Interviewer: A lysine sits on an exposed strand at this site on a bacterial POTRA domain-containing protein, and a 64-residue minibinder pairs its own strand alongside.

The target sequence is: MGLLLILWTGGYLHMVDSPLLSRLVGVQLHQFEFVGNLRVEKFRNNFSRQAIHVMTGTVRSNFSDSSNISSIRLKGLAFDDDQKILESQVVYAGVVLSHQELSEWSVSRIREQYKERYGRNEINRNLREGEELPFQVVFFEAGELFSKASAQIISYQRDGRDVYVRIAEN

The starting binder is: SEEELEKIVAEQAKQTQLVDYKGDDDEDEENKLLFTIDLGGKLYLVIYNKKTKKIKDIRPVKDN

The two are predicted to dock like this:
Amino acid sequence: MGLLLILWTGGYLHMVDSPLLSRLVGVQLHQFEFVGNLRVEKFRNNFSRQAIHVMTGTVRSNFSDSSNISSIRLKGLAFDDDQKILESQVVYAGVVLSHQELSEWSVSRIREQYKERYGRNEINRNLREGEELPFQVVFFEAGELFSKASAQIISYQRDGRDVYVRIAEN
Amino acid sequence: SEEELEKIVAEQAKQTQLVDYKGDDDEDEENKLLFTIDLGGKLYLVIYNKKTKKIKDIRPVKDN
């Protein structure tokens, strides 16, 4: 997150940063939370004739209604027992495919669905405070060693501007 | 810097959730988070304790 006071003046920025940052350190910059538990389900994709693992969860936006939140984007990771990454996928929230879609569609068609910036039916757009979105991550290559999965929010749009969670300022 | 790293890691940890697919029980698993961060264009895997707010391990991710 970029603090506006940090960008206040080019020359003055160095002298002001510490006191303001100290006062803001206790504030959560990215106002999301995961609701409920992540679930992982294994089933067969009939088109490709291979097993897939589908992780489903829900994220809530807790930004005030004065903020226009859209395009929540997540990274899903599948791990083995040794915490080695087996597969990584990036998705936008708001896309949940049915069992029929996951079972009958090609891998490429399934992958493409999760690239919709605003989700299915635009539900990942202009979120109100407290609004919850389902999300889904499909792992096509995790295999039999699959032991753990994670979901992490990596970016979103706030007031028309992309914000990246891994960047605390700027 | 170490301060920037800790801040980046802490912010990502707040936006991460983990699930045990196979249901392996480890007494530390309930507080563990696994996620990646991007530092200078390179990805790192972070193993993090969300209760103590400490990085347990950080290592580069190999390209696959």

How much is known about the pair?

Designer: The structures and binding effects are all computed rather than measured, so they may be mistaken. That lysine is the target's Lys148. Residues are the binder's unless we assign them to the target.

Interviewer: Gln12, in the first helix, hydrogen-bonds to target Gln152 and Ile153. On the pairing strand, Gln17 bonds to the backbone of target Gly36, and Leu18 rests on target Lys148 and Ser150. Does p.Gln12Tyr + p.Gln17Met + p.Leu18His help or hurt?

Designer: It is predicted to hurt. Tyr12 moves toward target Val165, Met17 loses the Gly36 bond, and His18 makes only glancing contact. Any of these losses could matter. The start remains the working design.

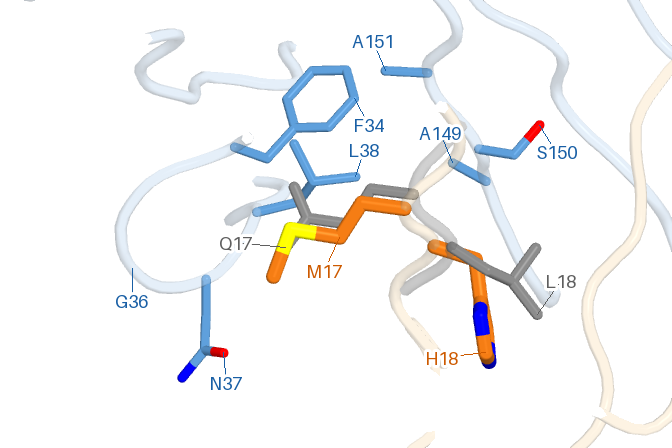
p.Gln17Met + p.Leu18His near target Gly36, Leu38 and Ser150, with old side chains gray, new ones orange and target residues blue. In every panel, a dashed line is a polar contact in that particular model; the text follows the consensus of the predictions, so the two can differ.

Interviewer: If we introduced p.Leu18Tyr alone, at that spot against target Lys148 and Ser150, should we expect improvement?

Designer: Yes, improvement is expected, and this becomes the working design. Tyr18 keeps both partners. Its broad ring probably makes a better surface for the lysine's long hydrocarbon stem.

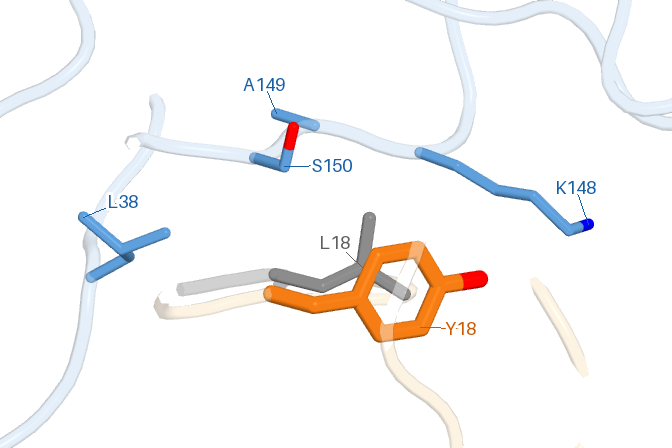
p.Leu18Tyr beside target Lys148 and Ser150.

Interviewer: Gln15 ends the first helix, bonding to the backbone of target His30. Tyr18 covers the lysine, and Leu34, on the second strand, meets target Phe79 and Gln83. How would you describe the impact of p.Gln15Asp + p.Tyr18Val + p.Leu34Phe?

Designer: Strongly negative, by prediction. Asp15 loses target His30 and Phe32, and Val18 no longer reaches the lysine, though Phe34 does. The shortened side chains are plausible causes.

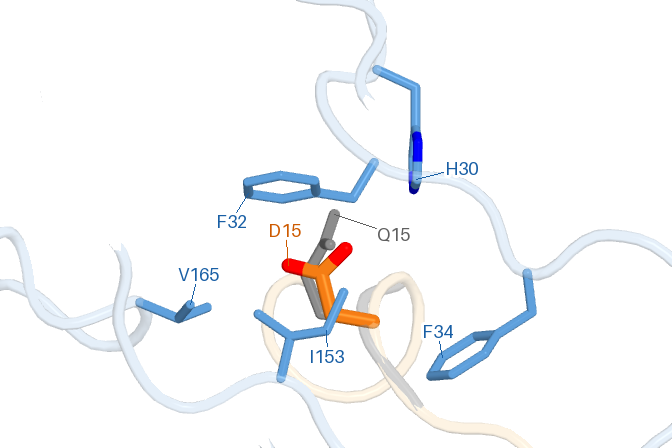
p.Gln15Asp near target His30, Phe32 and Ile153.

Interviewer: Lys22, in a loop, bonds to the backbone of target Glu144 and Phe146. Phe35 grazes target Leu77 and Gln152, and Gly40 has no lasting contact. Does p.Lys22Leu + p.Phe35Leu + p.Gly40Met help or hurt?

Designer: It hurts badly in the model. Leu22 still touches target Ser147 but has no amine for those bonds. The other mutations hardly alter contacts, though replacing a loop glycine might strain the binder's fold.

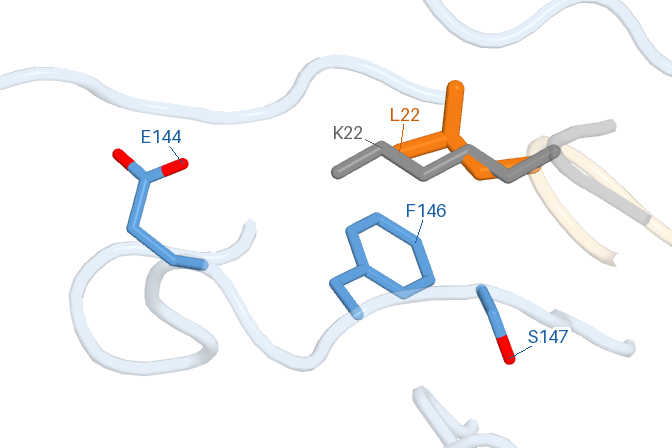
p.Lys22Leu near target Glu144, Phe146 and Ser147.

Interviewer: Ser1 is free of the target, Thr16 begins the pairing strand against target Gln152, and Tyr18 lies on the lysine. With p.Ser1Leu + p.Thr16Val + p.Tyr18Ala, should we expect improvement?

Designer: No, expect a steep decline. Leu1 stays free and Val16 keeps its partner, but Ala18 only skims the strand. Losing the ring is the likeliest cause, though it isn't isolated.

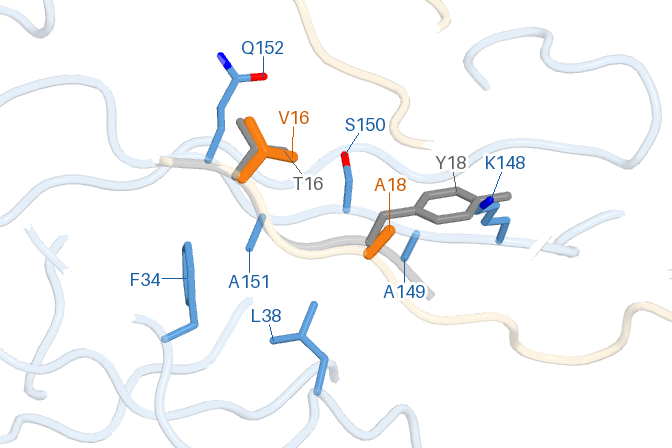
p.Thr16Val + p.Tyr18Ala along target Lys148, Ser150 and Gln152.

Interviewer: Ile8 in the first helix leans on target Arg166, Gln15 holds target His30, and Ser1 is free. What is the impact of p.Ser1Thr + p.Ile8Trp + p.Gln15Ile?

Designer: Very negative, the prediction says. Trp8 makes only faint contact. Ile15 fits among target His30, Phe32, Ile153 and Val165, but its side chain cannot hydrogen-bond, suggesting that packing alone is insufficient there.

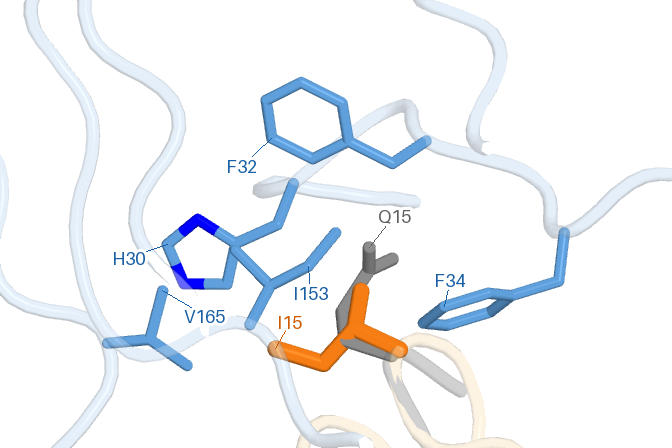
p.Gln15Ile among target His30, Phe32, Ile153 and Val165.

Interviewer: Thr16 sits against target Gln152. Does p.Thr16Met help or hurt?

Designer: It is predicted to hurt greatly, and the model cannot place the binder with confidence. That leaves no contacts to interpret. Perhaps the start of the strand needs a compact side chain.

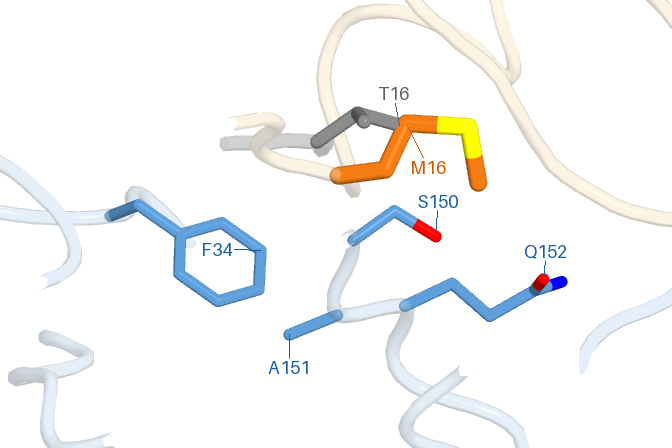
p.Thr16Met with target Ser150, Ala151 and Gln152.

Interviewer: Lys14 brushes target Phe32, Asp20 forms a salt bridge with target Lys148, and Glu30 in the second helix has no stable partner. If we introduced p.Lys14Arg + p.Asp20Asn + p.Glu30Lys, should we expect improvement?

Designer: Yes, the prediction improves, and all three enter the working design. Asn20 stays against the lysine without the salt bridge, while Arg14 and Lys30 add no contacts. Gln12 gains a bond to target Gln152, but Lys22 loses its bond to target Glu144. The contacts don't clearly explain the gain.

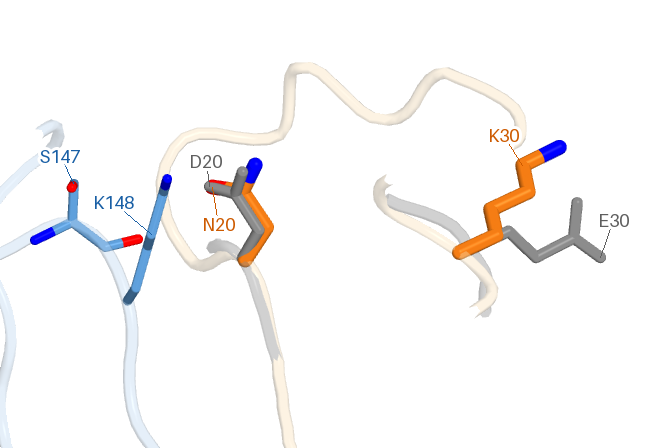
p.Asp20Asn + p.Glu30Lys with target Ser147 and Lys148.

Interviewer: Glu11 touches target His30, Leu34 meets target Phe79 and Gln83, and Leu39 has no regular target contact. How would you describe p.Glu11Ala + p.Leu34His + p.Leu39Asp?

Designer: Heavily negative, as modelled. Ala11 loses the histidine. His34 keeps its neighbours but sets a polar ring against a phenylalanine, and Asp39 may disturb the binder's own packing. The blame can't be divided.

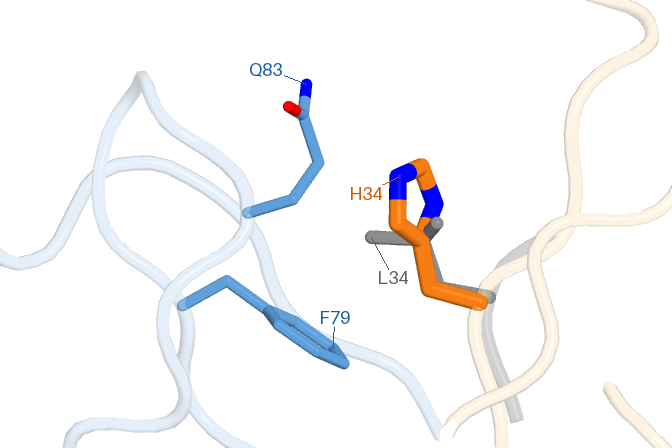
p.Leu34His against target Phe79 and Gln83.

Interviewer: Does p.Glu4Lys + p.Glu11Asp + p.Leu34Val help or hurt? Glu4 is free, while Glu11 and Leu34 have the partners just described.

Designer: It hurts the prediction. Lys4 scarcely reaches target Glu169, Asp11 loses contact, and Val34 keeps its partners. Nearby Lys32 loses its bond to target Gln83, as it did with Phe34 and His34, so leucine may fit this patch best.

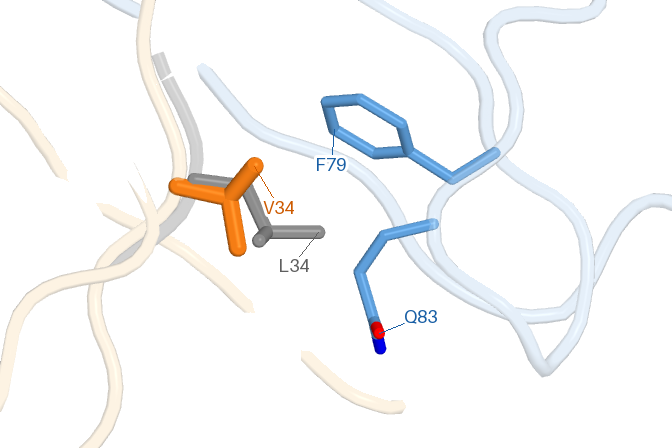
p.Leu34Val against target Phe79 and Gln83.

Interviewer: Gln17 bonds to target Gly36, Val19 lies on target Leu38, and Val61, near the tail, touches target Ile85. Should we expect improvement from p.Gln17Asp + p.Val19Ile + p.Val61Ala?

Designer: No, expect no meaningful change, so the working design stands. Asp17 loses the Gly36 bond, Ile19 adds contact with target Ala149, and Ala61 nearly lets go. Backbone pairing survives, and the gains and losses may cancel.

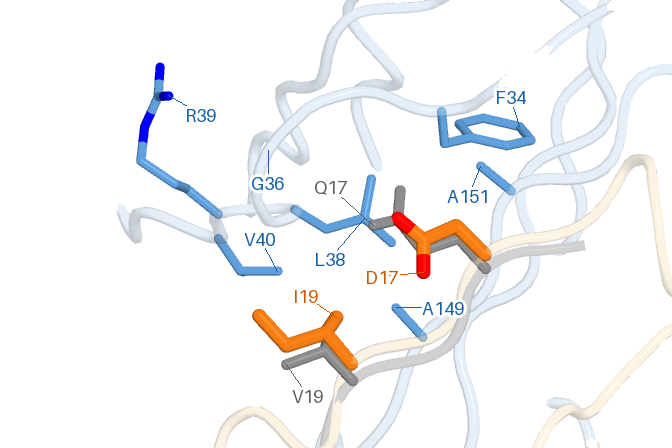
p.Gln17Asp + p.Val19Ile near target Phe34, Gly36, Leu38 and Ala149.

Interviewer: Lys7 grazes target Glu169, Gln12 bonds to target Gln152 and Ile153, and Tyr18 covers the lysine. What is the impact of p.Lys7Glu + p.Gln12Arg + p.Tyr18Pro?

Designer: Sharply negative, we predict. Glu7 gains a salt bridge to target Arg23, but Arg12 trades its bonds for one to target Val165. Pro18 leaves the lysine and, lacking a backbone NH, probably distorts the strand.

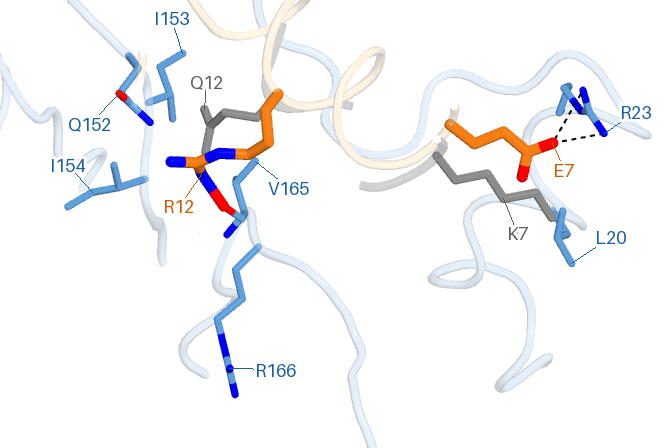
p.Gln12Arg + p.Lys7Glu near target Arg23, Gln152, Ile153 and Val165.

Interviewer: Lys32 bonds to target Gln83 and sits near the like-charged target Lys148. Gln12 and Tyr18 are placed as before. Does p.Gln12Leu + p.Tyr18Leu + p.Lys32Glu help or hurt?

Designer: The model says it hurts. Glu32 forms a salt bridge with the lysine, but the binder shifts. Leu12 moves to target Val27 and Ile167, and Leu18 slips off the lysine. The charge pair apparently cannot offset those losses.

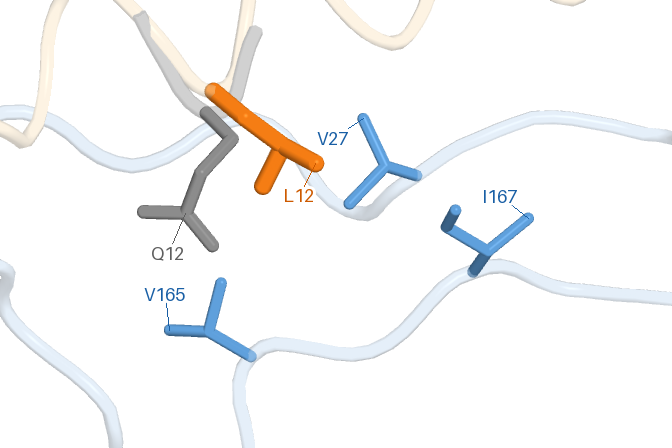
p.Gln12Leu near target Val27, Val165 and Ile167, with the old binder laid onto the new pose.

Interviewer: Glu11 rests on target His30, while Glu29 and Leu43 just brush target Lys148 and Lys75, respectively. Should we expect improvement from p.Glu11Asp + p.Glu29Arg + p.Leu43Phe?

Designer: No, expect a decline. Asp11 hydrogen-bonds to the histidine this time, Phe43 remains marginal, and Arg29 has no partner. Reversing a charge near the lysine may be costly, but the contacts don't settle it.

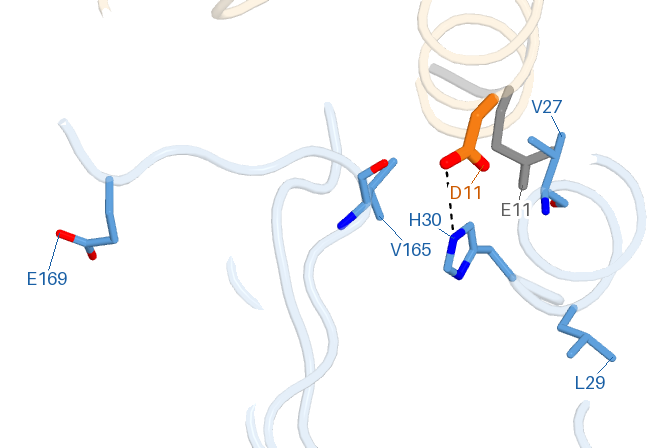
p.Glu11Asp near target Val27 and His30.

Interviewer: Glu4 is free, Gln15 bonds to target His30, and Asn20 touches the lysine. How would you describe p.Glu4Leu + p.Gln15Phe + p.Asn20Thr?

Designer: Negative, most likely, going by the model. Leu4 stays free, and Thr20 swaps the lysine for a bond to the backbone of target Ser147. Phe15 fills its site but, like Ile15, lacks the His30 bond, which may contribute.

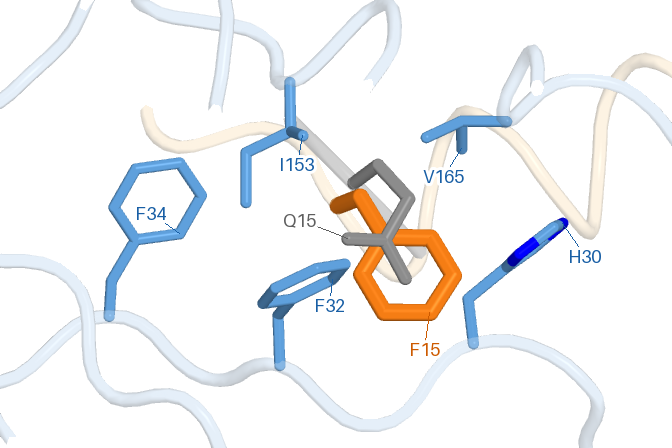
p.Gln15Phe among target His30, Phe32, Ile153 and Val165.

Interviewer: In the loop after the pairing strand, Tyr21 lies on target Val40, Phe146 and Ser147, and Lys22 pairs with that serine. Lys32 bonds to target Gln83. Does p.Tyr21Lys + p.Lys22Arg + p.Lys32Gln help or hurt?

Designer: It is expected to hurt. Lys21 offers no ring to a largely hydrophobic patch, Arg22 leaves the serine for a salt bridge with target Asp81, and Gln32 loses its bond. This end of the pairing probably loosens.

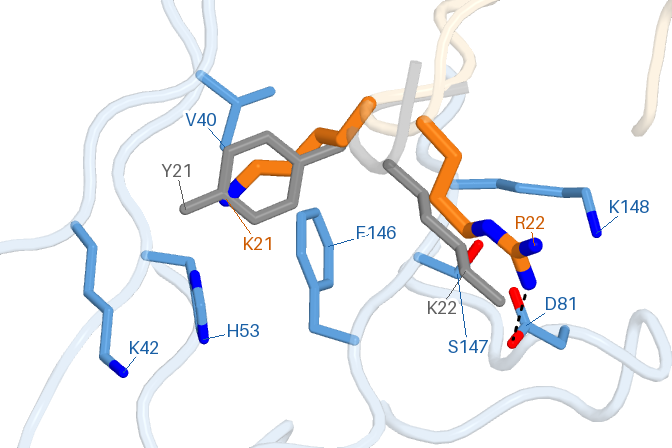
p.Tyr21Lys + p.Lys22Arg near target Val40, Asp81, Phe146 and Ser147.

Interviewer: Gln15 bonds to target His30 and touches target Phe32 and Val165. Lys42 and Asn64 have no persistent partners. If we introduced p.Gln15His + p.Lys42Glu + p.Asn64Gln, should we expect improvement?

Designer: Yes, improvement is expected, giving a new working design. His15 keeps the His30 backbone bond and packs against target Ile153, though it leaves Phe32. Gln64 reaches target Lys84 and bonds to the backbone of target Ile85, while Glu42 stays free. Either new arrangement could account for the gain.

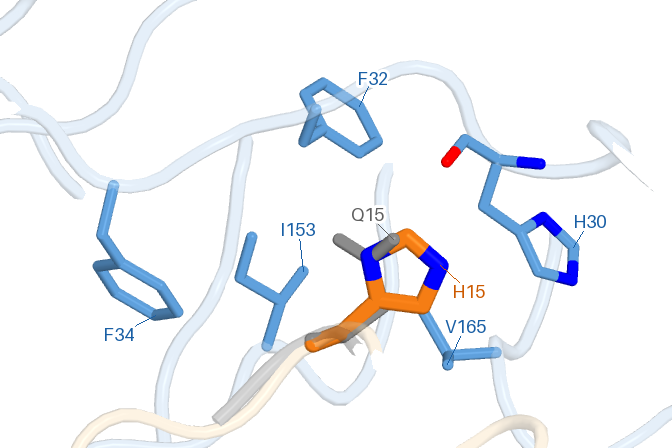
p.Gln15His among target His30, Ile153 and Val165.

Interviewer: Which design comes out best overall?

Designer: That one, carrying p.Lys14Arg + p.Gln15His + p.Leu18Tyr + p.Asp20Asn + p.Glu30Lys + p.Lys42Glu + p.Asn64Gln. It is predicted to be far better than the start, with a confidently modelled interface.

Its sequence is: SEEELEKIVAEQARHTQYVNYKGDDDEDEKNKLLFTIDLGGELYLVIYNKKTKKIKDIRPVKDQ

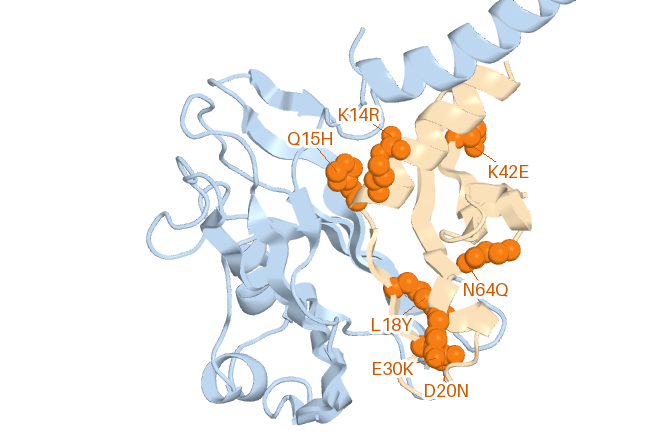
The whole final complex, with the target pale blue, the binder pale orange and side chains that differ from the start as orange spheres.

Interviewer: What does this target want from a binder?

Designer: The predictions favor backbone pairing from binder positions 15, 17, 19, 21 and 22 to the target stretch from Ser147 to Ile153. The clearest side-chain preferences, each shown by a lone mutation, are tyrosine over leucine at 18, against target Lys148, and threonine over methionine at 16.

Less certainly, they favor a side chain at 15 that both packs and hydrogen-bonds to the backbone of target His30, with Gln12 holding the backbone of target Ile153. Tyr21 suits target Val40 and Phe146, Leu34 suits target Phe79, and Gln64 extends the interface to target Ile85. Positions 17, 19 and 61 appear more tolerant.

They disfavor small residues or proline at 18, acidic or purely hydrophobic residues at 15, and replacing Lys22. They also disfavor giving up packing or strand pairing for a salt bridge, since new charge pairs repeatedly appear in designs predicted to be worse.